# Mutating a minibinder against DsbD

The target was the archaeal thiol:disulfide interchange protein DsbD, possibly a single domain of it.

Target sequence: MAGKESEMELTGEEFNEIINNSHKLVVVDFFAEWCMPCLMISPIIEELAETMKEVKFVKLNVDDNSDLAEKYRVSNIPCLIIFKSGKEASRIVGAHSAEAIEVKIQEQLKN

Starting binder sequence: EFIIGPYLIRPRRYIDDLGEAMIEYSIYYPSRPDRKIISVVFPDEPDALALLRIHLARREAAR

The predicted pose of the binder on its target:
Amino acid sequence: MAGKESEMELTGEEFNEIINNSHKLVVVDFFAEWCMPCLMISPIIEELAETMKEVKFVKLNVDDNSDLAEKYRVSNIPCLIIFKSGKEASRIVGAHSAEAIEVKIQEQLKN
Amino acid sequence: EFIIGPYLIRPRRYIDDLGEAMIEYSIYYPSRPDRKIISVVFPDEPDALALLRIHLARREAAR
Repeated sequence: MAGKESEMELTGEEFNEIINNSHKLVVVDFFAEWCMPCLMISPIIEELAETMKEVKFVKLNVDDNSDLAEKYRVSNIPCLIIFKSGKEASRIVGAHSAEAIEVKIQEQLKN
Repeated sequence: EFIIGPYLIRPRRYIDDLGEAMIEYSIYYPSRPDRKIISVVFPDEPDALALLRIHLARREAAR
């Protein structure tokens, strides 16, 4: 139950709809199923989704959405991009701790 | 740089803007060494290379 809605894997069409229409910060996890460090952060993102209900967490498979990965210049994974009002506000590259990720998100919530 | 299976790997170590030591492995085909496929970024820890080998095996299985 917890976290189901907050880390939903999006199609490319759903991605565009969510980042342009969400009143919440949207954190997008750019991942690939074969990516070991992406697997390292997946449970961390699920935990954050449970505690940070004011933030929408979603994920996007770069193998299925290479056009979007190219558009946002995602060439290093895992890549978390924080979107605010439809625009990229910051990004986090590599497998980081829950605390480090939360700090970056909180910075964007304050602005 | 080094080869694992069909891949040319270019490692780079850095301290990121959060102060964490990271190792980036940029992945290429040797026939196109100017066209990066993708990079994967791990914490710079002793097991990173072993995890890279698993990562590349998983990528081959998914092709």

All structures and binding effects described here were computed, not measured.

## Step 1: E24W and S39N

With E24W and S39N in the binder, predicted affinity was lower. E24, on strand 3, had hydrogen-bonded to target N76, while S39, on strand 4, lay against N76 and paired its backbone with target S75 and I77. The variant could not be placed reliably, so its contacts were unknown. Tryptophan may have been a poor partner for the asparagine, but either mutation could have been responsible. The starting sequence remained the working design.

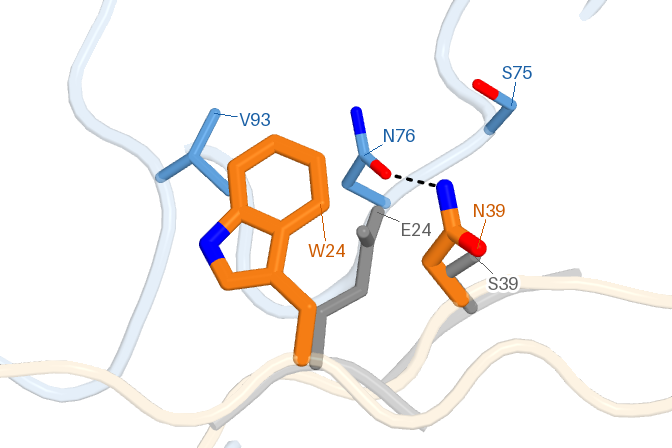
S39N and E24W near target S75, N76 and V93, with old side chains in gray, new ones in orange and target residues in blue. The close-ups each come from a single predicted structure, whose polar contacts are dashed; only those that persist from model to model count as bonds in the text.

## Step 2: S39Q

S39Q was predicted to underperform the working design and was dropped. Again no dependable binding geometry emerged. Glutamine can make the same backbone bonds to target S75 and I77 as serine, so I suspect its longer side chain was harder to accommodate beside target N76.

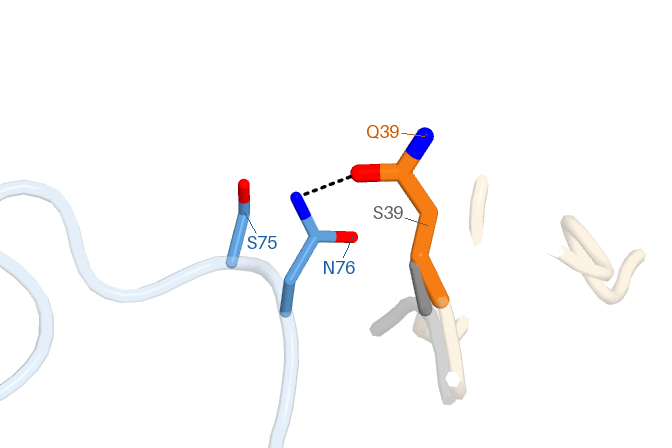
S39Q beside target S75 and N76.

## Step 3: L18E and P43W

According to the model, L18E with P43W probably impaired recognition of the target. The binder's loop residue L18 had rested on target H96 and K104, and P43, on strand 4, on target M40. The new complex was too uncertain to interpret, and the effect of added charge could not be separated from that of added bulk. Neither mutation was kept.

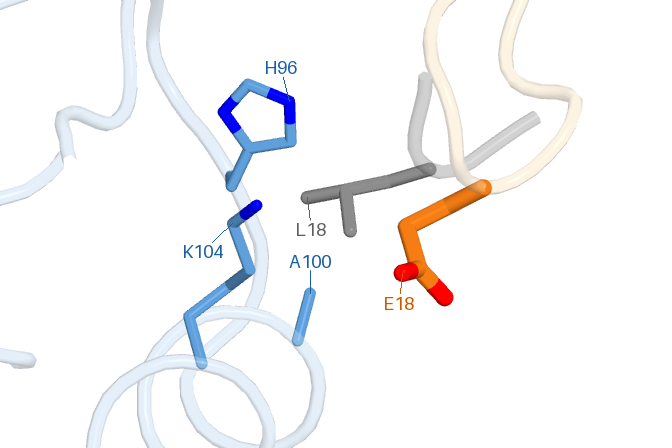
L18E near target H96, A100 and K104, with the variant laid onto the earlier design's pose.

## Step 4: I38S

When I38S was made, the binder was expected to bind worse. I38, on strand 4, had made a hydrophobic contact with target I77, whereas the serine variant had no well-defined placement. A small hydroxyl side chain presumably could not cover that nonpolar surface, and isoleucine stayed.

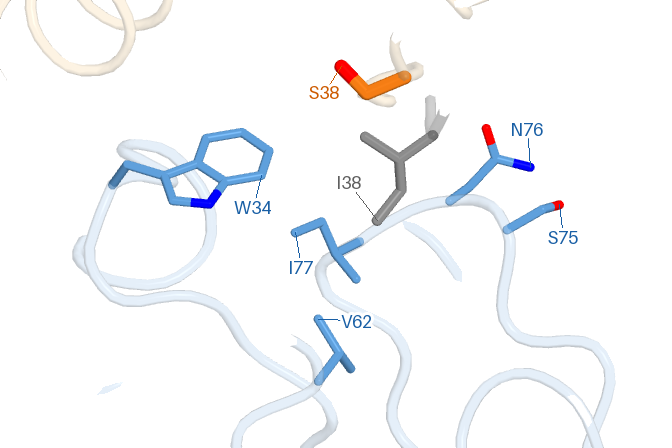
I38S among target W34, V62, S75, N76 and I77.

## Step 5: H55N

Once H55N was in the sequence, predicted affinity was far higher. H55, on the binder's helix, had sat against target W34, C35 and M36. Asparagine preserved those contacts and added a hydrogen bond to the backbone of M36. The smaller amide probably reached a main-chain group that the imidazole ring could not approach at a suitable angle. This variant became the working design.

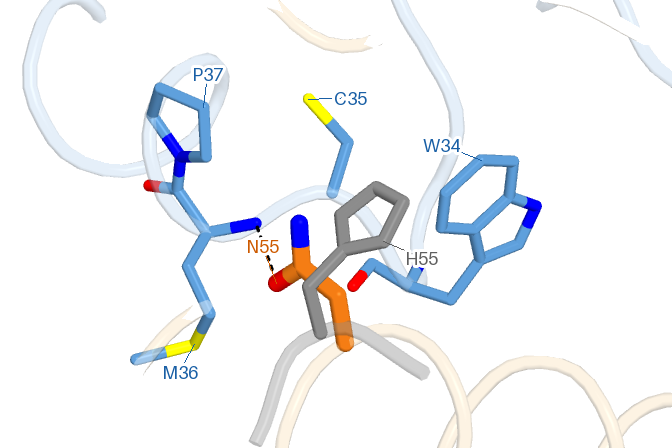
H55N against target W34, C35, M36 and P37.

## Step 6: L49P

L49P roughly matched the working design in the predictions. Neither leucine nor proline at this position in the binder's helix made a persistent contact with the target. Proline often disturbs a helix, but no clear penalty appeared here. With nothing gained, L49 was retained.

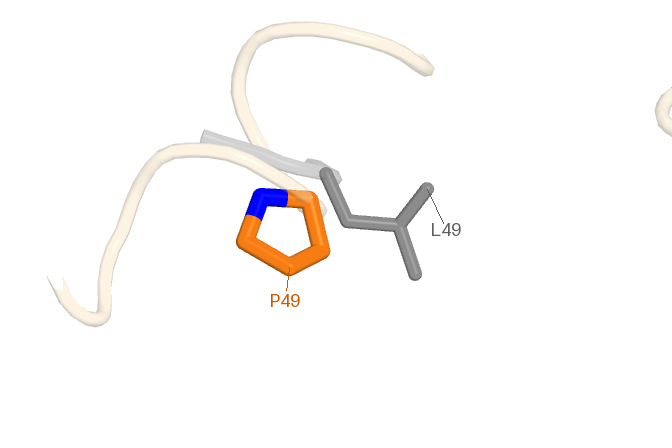
L49P, with no target residue close enough to be drawn.

## Step 7: V41Q and R58W

The model indicated that V41Q with R58W probably impaired recognition severely. V41, on strand 4, had paired with the backbone of target I77 and nestled against target V93 and G94. R58, on the helix, had hydrogen-bonded to the backbone of target E33 and leaned on target W34. The variant gave no trustworthy pose and was discarded. A polar group in valine's snug site, or the loss of arginine's hydrogen bond, could each have contributed.

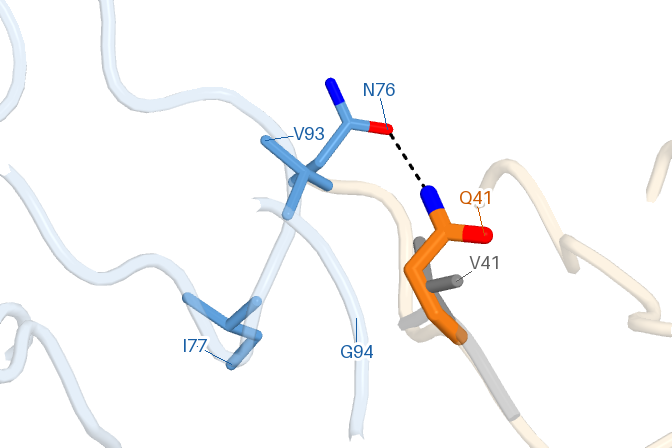
V41Q near target N76, I77, V93 and G94.

## Step 8: L18D

With L18D, the binder was predicted to bind far worse. Aspartate only grazed target H96 and K104, where leucine had packed, and binder E20 also lost its contact with H96. The nearby lysine evidently did not make an acid welcome, perhaps because this loop was already acidic and needed some nonpolar surface. That would also fit L18E in step 3. The mutation was not kept.

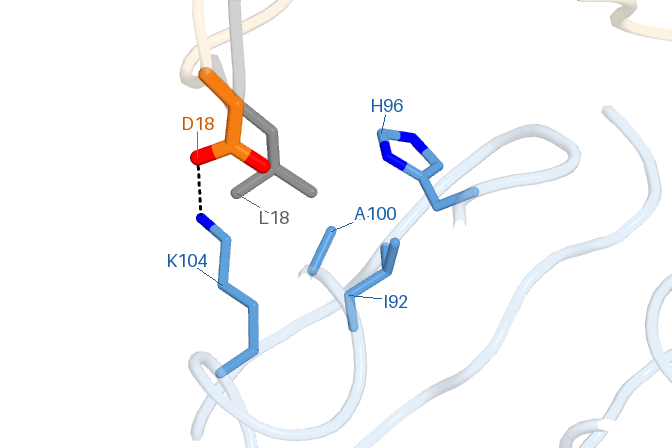
L18D near target I92, H96, A100 and K104.

## Step 9: K36S and S39Q

Once K36S and S39Q were in place, computed affinity was lower. The binder's loop residue K36 had merely brushed target S75 and N76, and serine made no lasting contact. Q39 preserved the backbone pairing and added packing and a hydrogen bond to target S75, while binder V41 gained contact with N76. These gains did not explain the decline, although it agreed with S39Q alone. Both mutations were dropped.

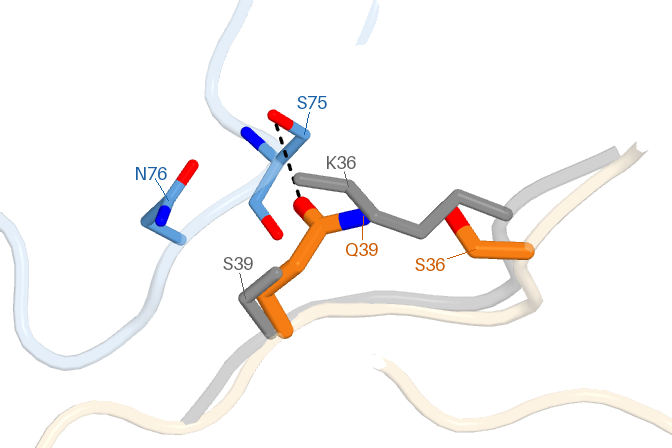
S39Q and K36S beside target S75 and N76.

## Step 10: E20R and K36R

The pair E20R and K36R fell far short of the working design in predicted binding. On strand 3, R20 kept glutamate's contact with target H96 and added hydrogen bonds to it and to the backbone of target A95. R36 hydrogen-bonded to target S75, which lysine had only skimmed. Binder V41 gained contact with target N76, but binder P43 came away from target M40. The charge reversal at position 20 may have cost more than the new bonds returned, though it was never tested alone. Neither arginine was adopted.

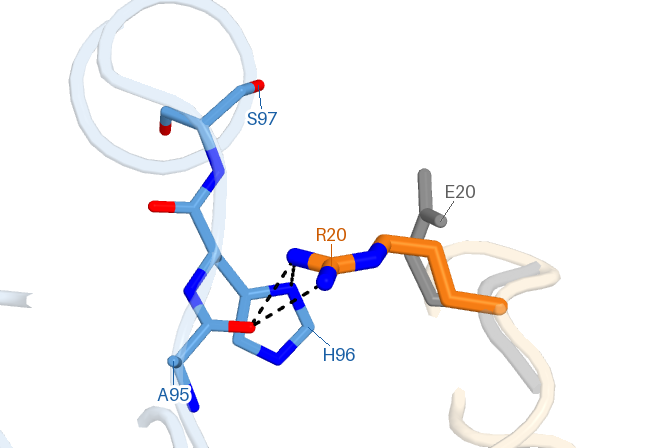
E20R beside target A95, H96 and S97.

## Step 11: I38E

Per the model, I38E probably weakened recognition. In the working design, isoleucine touched target W34, S75 and I77; glutamate kept only W34 and I77. Elsewhere the contacts shifted both ways, with binder V41, for example, gaining a backbone bond to target A95 but leaving target V93. Together with I38S, this suggested that the site preferred a hydrophobic side chain, and I38 was retained.

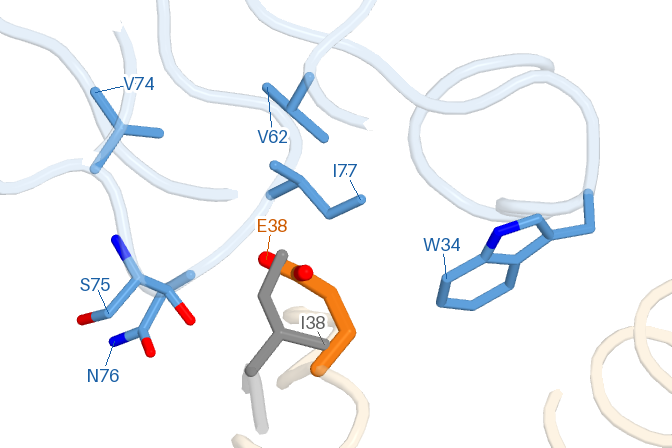
I38E among target W34, V62, V74, S75, N76 and I77.

## Step 12: L18T and N55S

When L18T and N55S were made, the binder was predicted to bind far better. T18 kept leucine's contacts with target H96 and K104, reached target A100 and hydrogen-bonded to H96. Nearby, binder E20 gained hydrogen bonds to H96 and to the side chain and backbone of target S97. S55 packed only against target W34 but preserved the bond to the M36 backbone, while binder V40 lost touch with target P37.

Threonine's methyl and hydroxyl groups plausibly suited a partly polar patch, and serine seemed sufficient for the backbone bond, but neither could be credited alone. Both entered the working design.

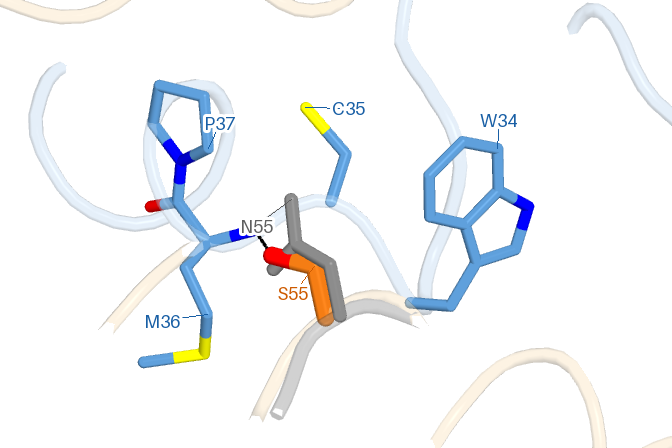
N55S against target W34, C35, M36 and P37.

## Step 13: P43R

With P43R in the sequence, predicted affinity was essentially unchanged. Proline had lain against target M40 and A95. Arginine instead hydrogen-bonded to the A95 backbone and extended along target H96 and S97, while binder L51 picked up M40. It looked like an even exchange, and P43 stayed.

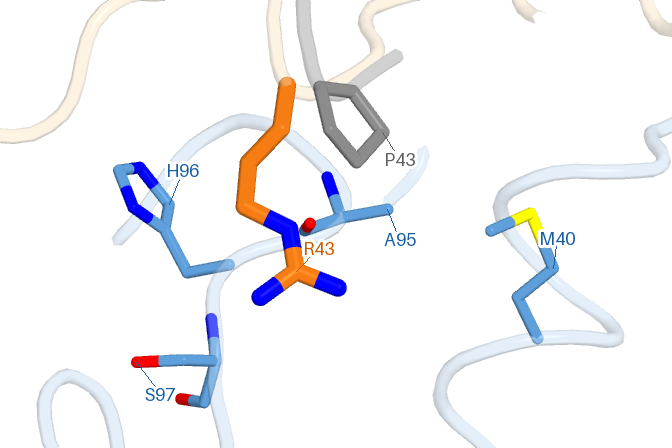
P43R near target M40, A95, H96 and S97.

## Step 14: R59L

R59L came out about level with the working design in computed binding. Both side chains rested on target W34 from the binder's helix, suggesting that arginine's aliphatic stem, more than its charge, supplied that contact. The mutation was not carried forward.

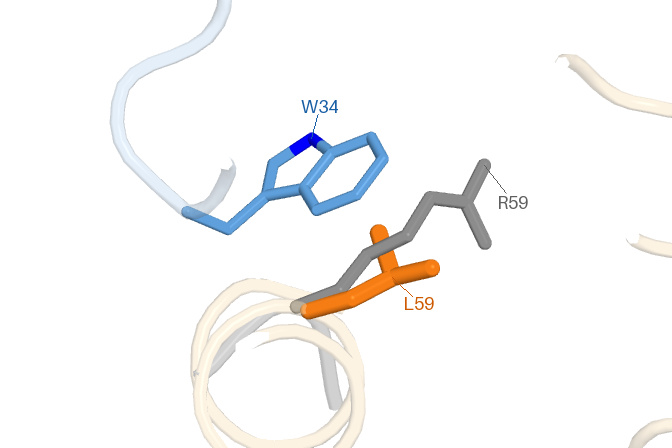
R59L beside target W34.

## Step 15: F42M and I54E

In the model, F42M with I54E probably left recognition intact. M42, on strand 4, still touched target P37, and E54, on the helix, still touched target M36. Binder T18 lost its contacts with target H96 and A100, while binder V40, V41 and L51 gained packing against target P37, N76 and M40, respectively. These shifts may have offset one another, and the working design stayed as it was.

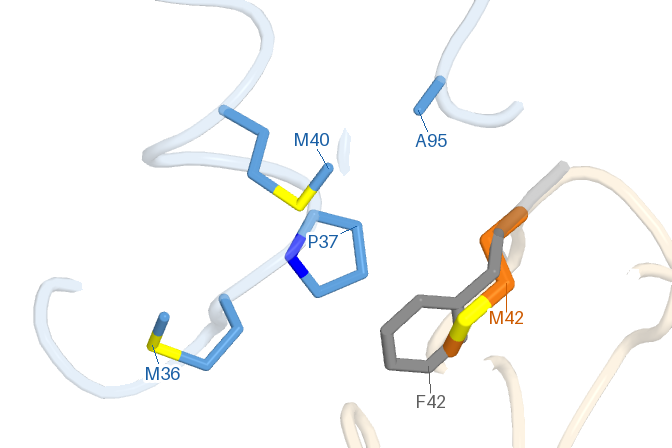
F42M near target M36, P37, M40 and A95.

## Step 16: T18F and I38P

Given T18F and I38P, the binder was expected to bind worse. F18 extended the loop's packing to target I92 but could not make threonine's hydrogen bond to H96. Binder D17 lost its salt bridge with target K104, and binder E20 its bonds to target S97. P38 still touched target W34 and I77, and new contacts formed nearby. The aromatic ring may have displaced the loop, or proline may have strained strand 4; the pair could not distinguish these, and both were dropped.

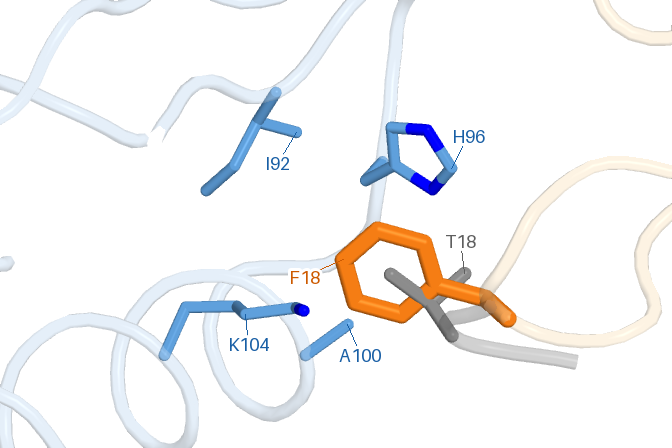
T18F near target I92, H96, A100 and K104.

## Step 17: F42A

Once F42A was introduced, modelled affinity was about the same. Even alanine reached target P37, which binder V40 now also touched while leaving target I77. The aromatic ring therefore seemed dispensable, but removing it brought no advantage and F42 was kept.

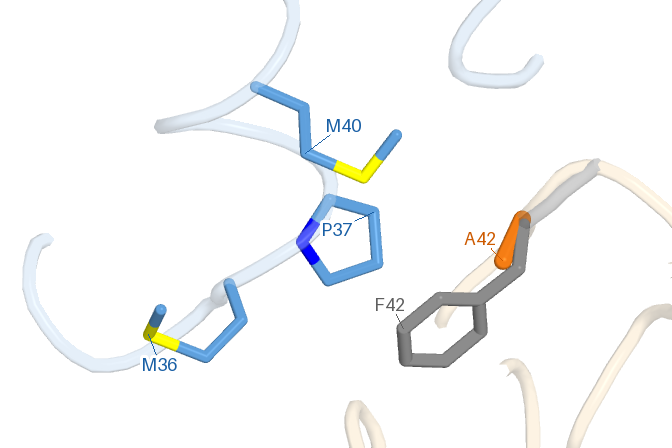
F42A near target M36, P37 and M40.

## Step 18: V41L and R59M

V41L with R59M was predicted to underperform the working design by a wide margin. L41 kept valine's contacts with target V93 and G94 and its backbone bond to I77, and also touched N76, but lost the backbone bond to target A95. Binder T18 and E20 lost their hydrogen bonds to target H96. M59 lay on target W34 as arginine had. Since R59L had been tolerated, the larger residue at position 41 was the likelier cause, though it was not isolated. Neither mutation was kept.

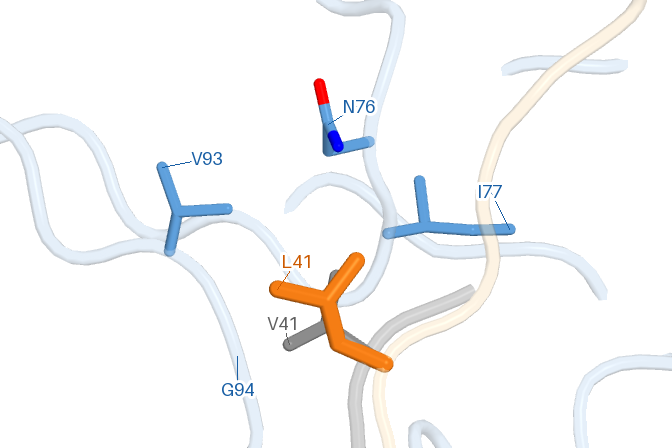
V41L near target N76, I77, V93 and G94.

## The final design

The best design came from step 12. It differed from the start by L18T and H55S, the latter reached through asparagine, and its predicted binding was far better, with a confidently modelled interface.

Final binder sequence: EFIIGPYLIRPRRYIDDTGEAMIEYSIYYPSRPDRKIISVVFPDEPDALALLRISLARREAAR

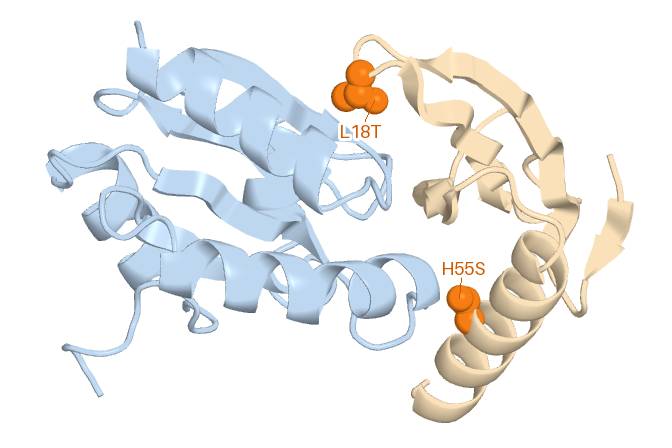
The final complex, with the target in pale blue, the binder in pale orange and the side chains that differ from the start as orange spheres.

## What this target wants from a binder

The predictions favored a binder strand paired, through S39 and V41, with the backbone of target S75, I77 and A95. Along it they preferred hydrophobic isoleucine at 38, against target W34 and I77, and small serine at 39. Valine looked safest at 41, although its replacements were tested only alongside other mutations.

On the binder's helix, they favored a small polar residue at 55, asparagine or serine, able to hydrogen-bond to the backbone of target M36. H55N was the only gain traced to a single mutation. Binder R58 supported this region by contacting target E33 and W34. Around target H96, S97 and K104, the favored arrangement combined binder T18, hydrogen bonds from E20 and a salt bridge from D17.

Binder positions 42, 43, 49, 54 and 59 each tolerated at least one substitution without predicted benefit. The predictions argued against an acid at 18, serine or glutamate at 38 and glutamine at 39, and, less certainly, against larger residues at 41 and arginine at 20. Extra contacts alone were a poor guide, since several variants gained hydrogen bonds and were still predicted to bind worse.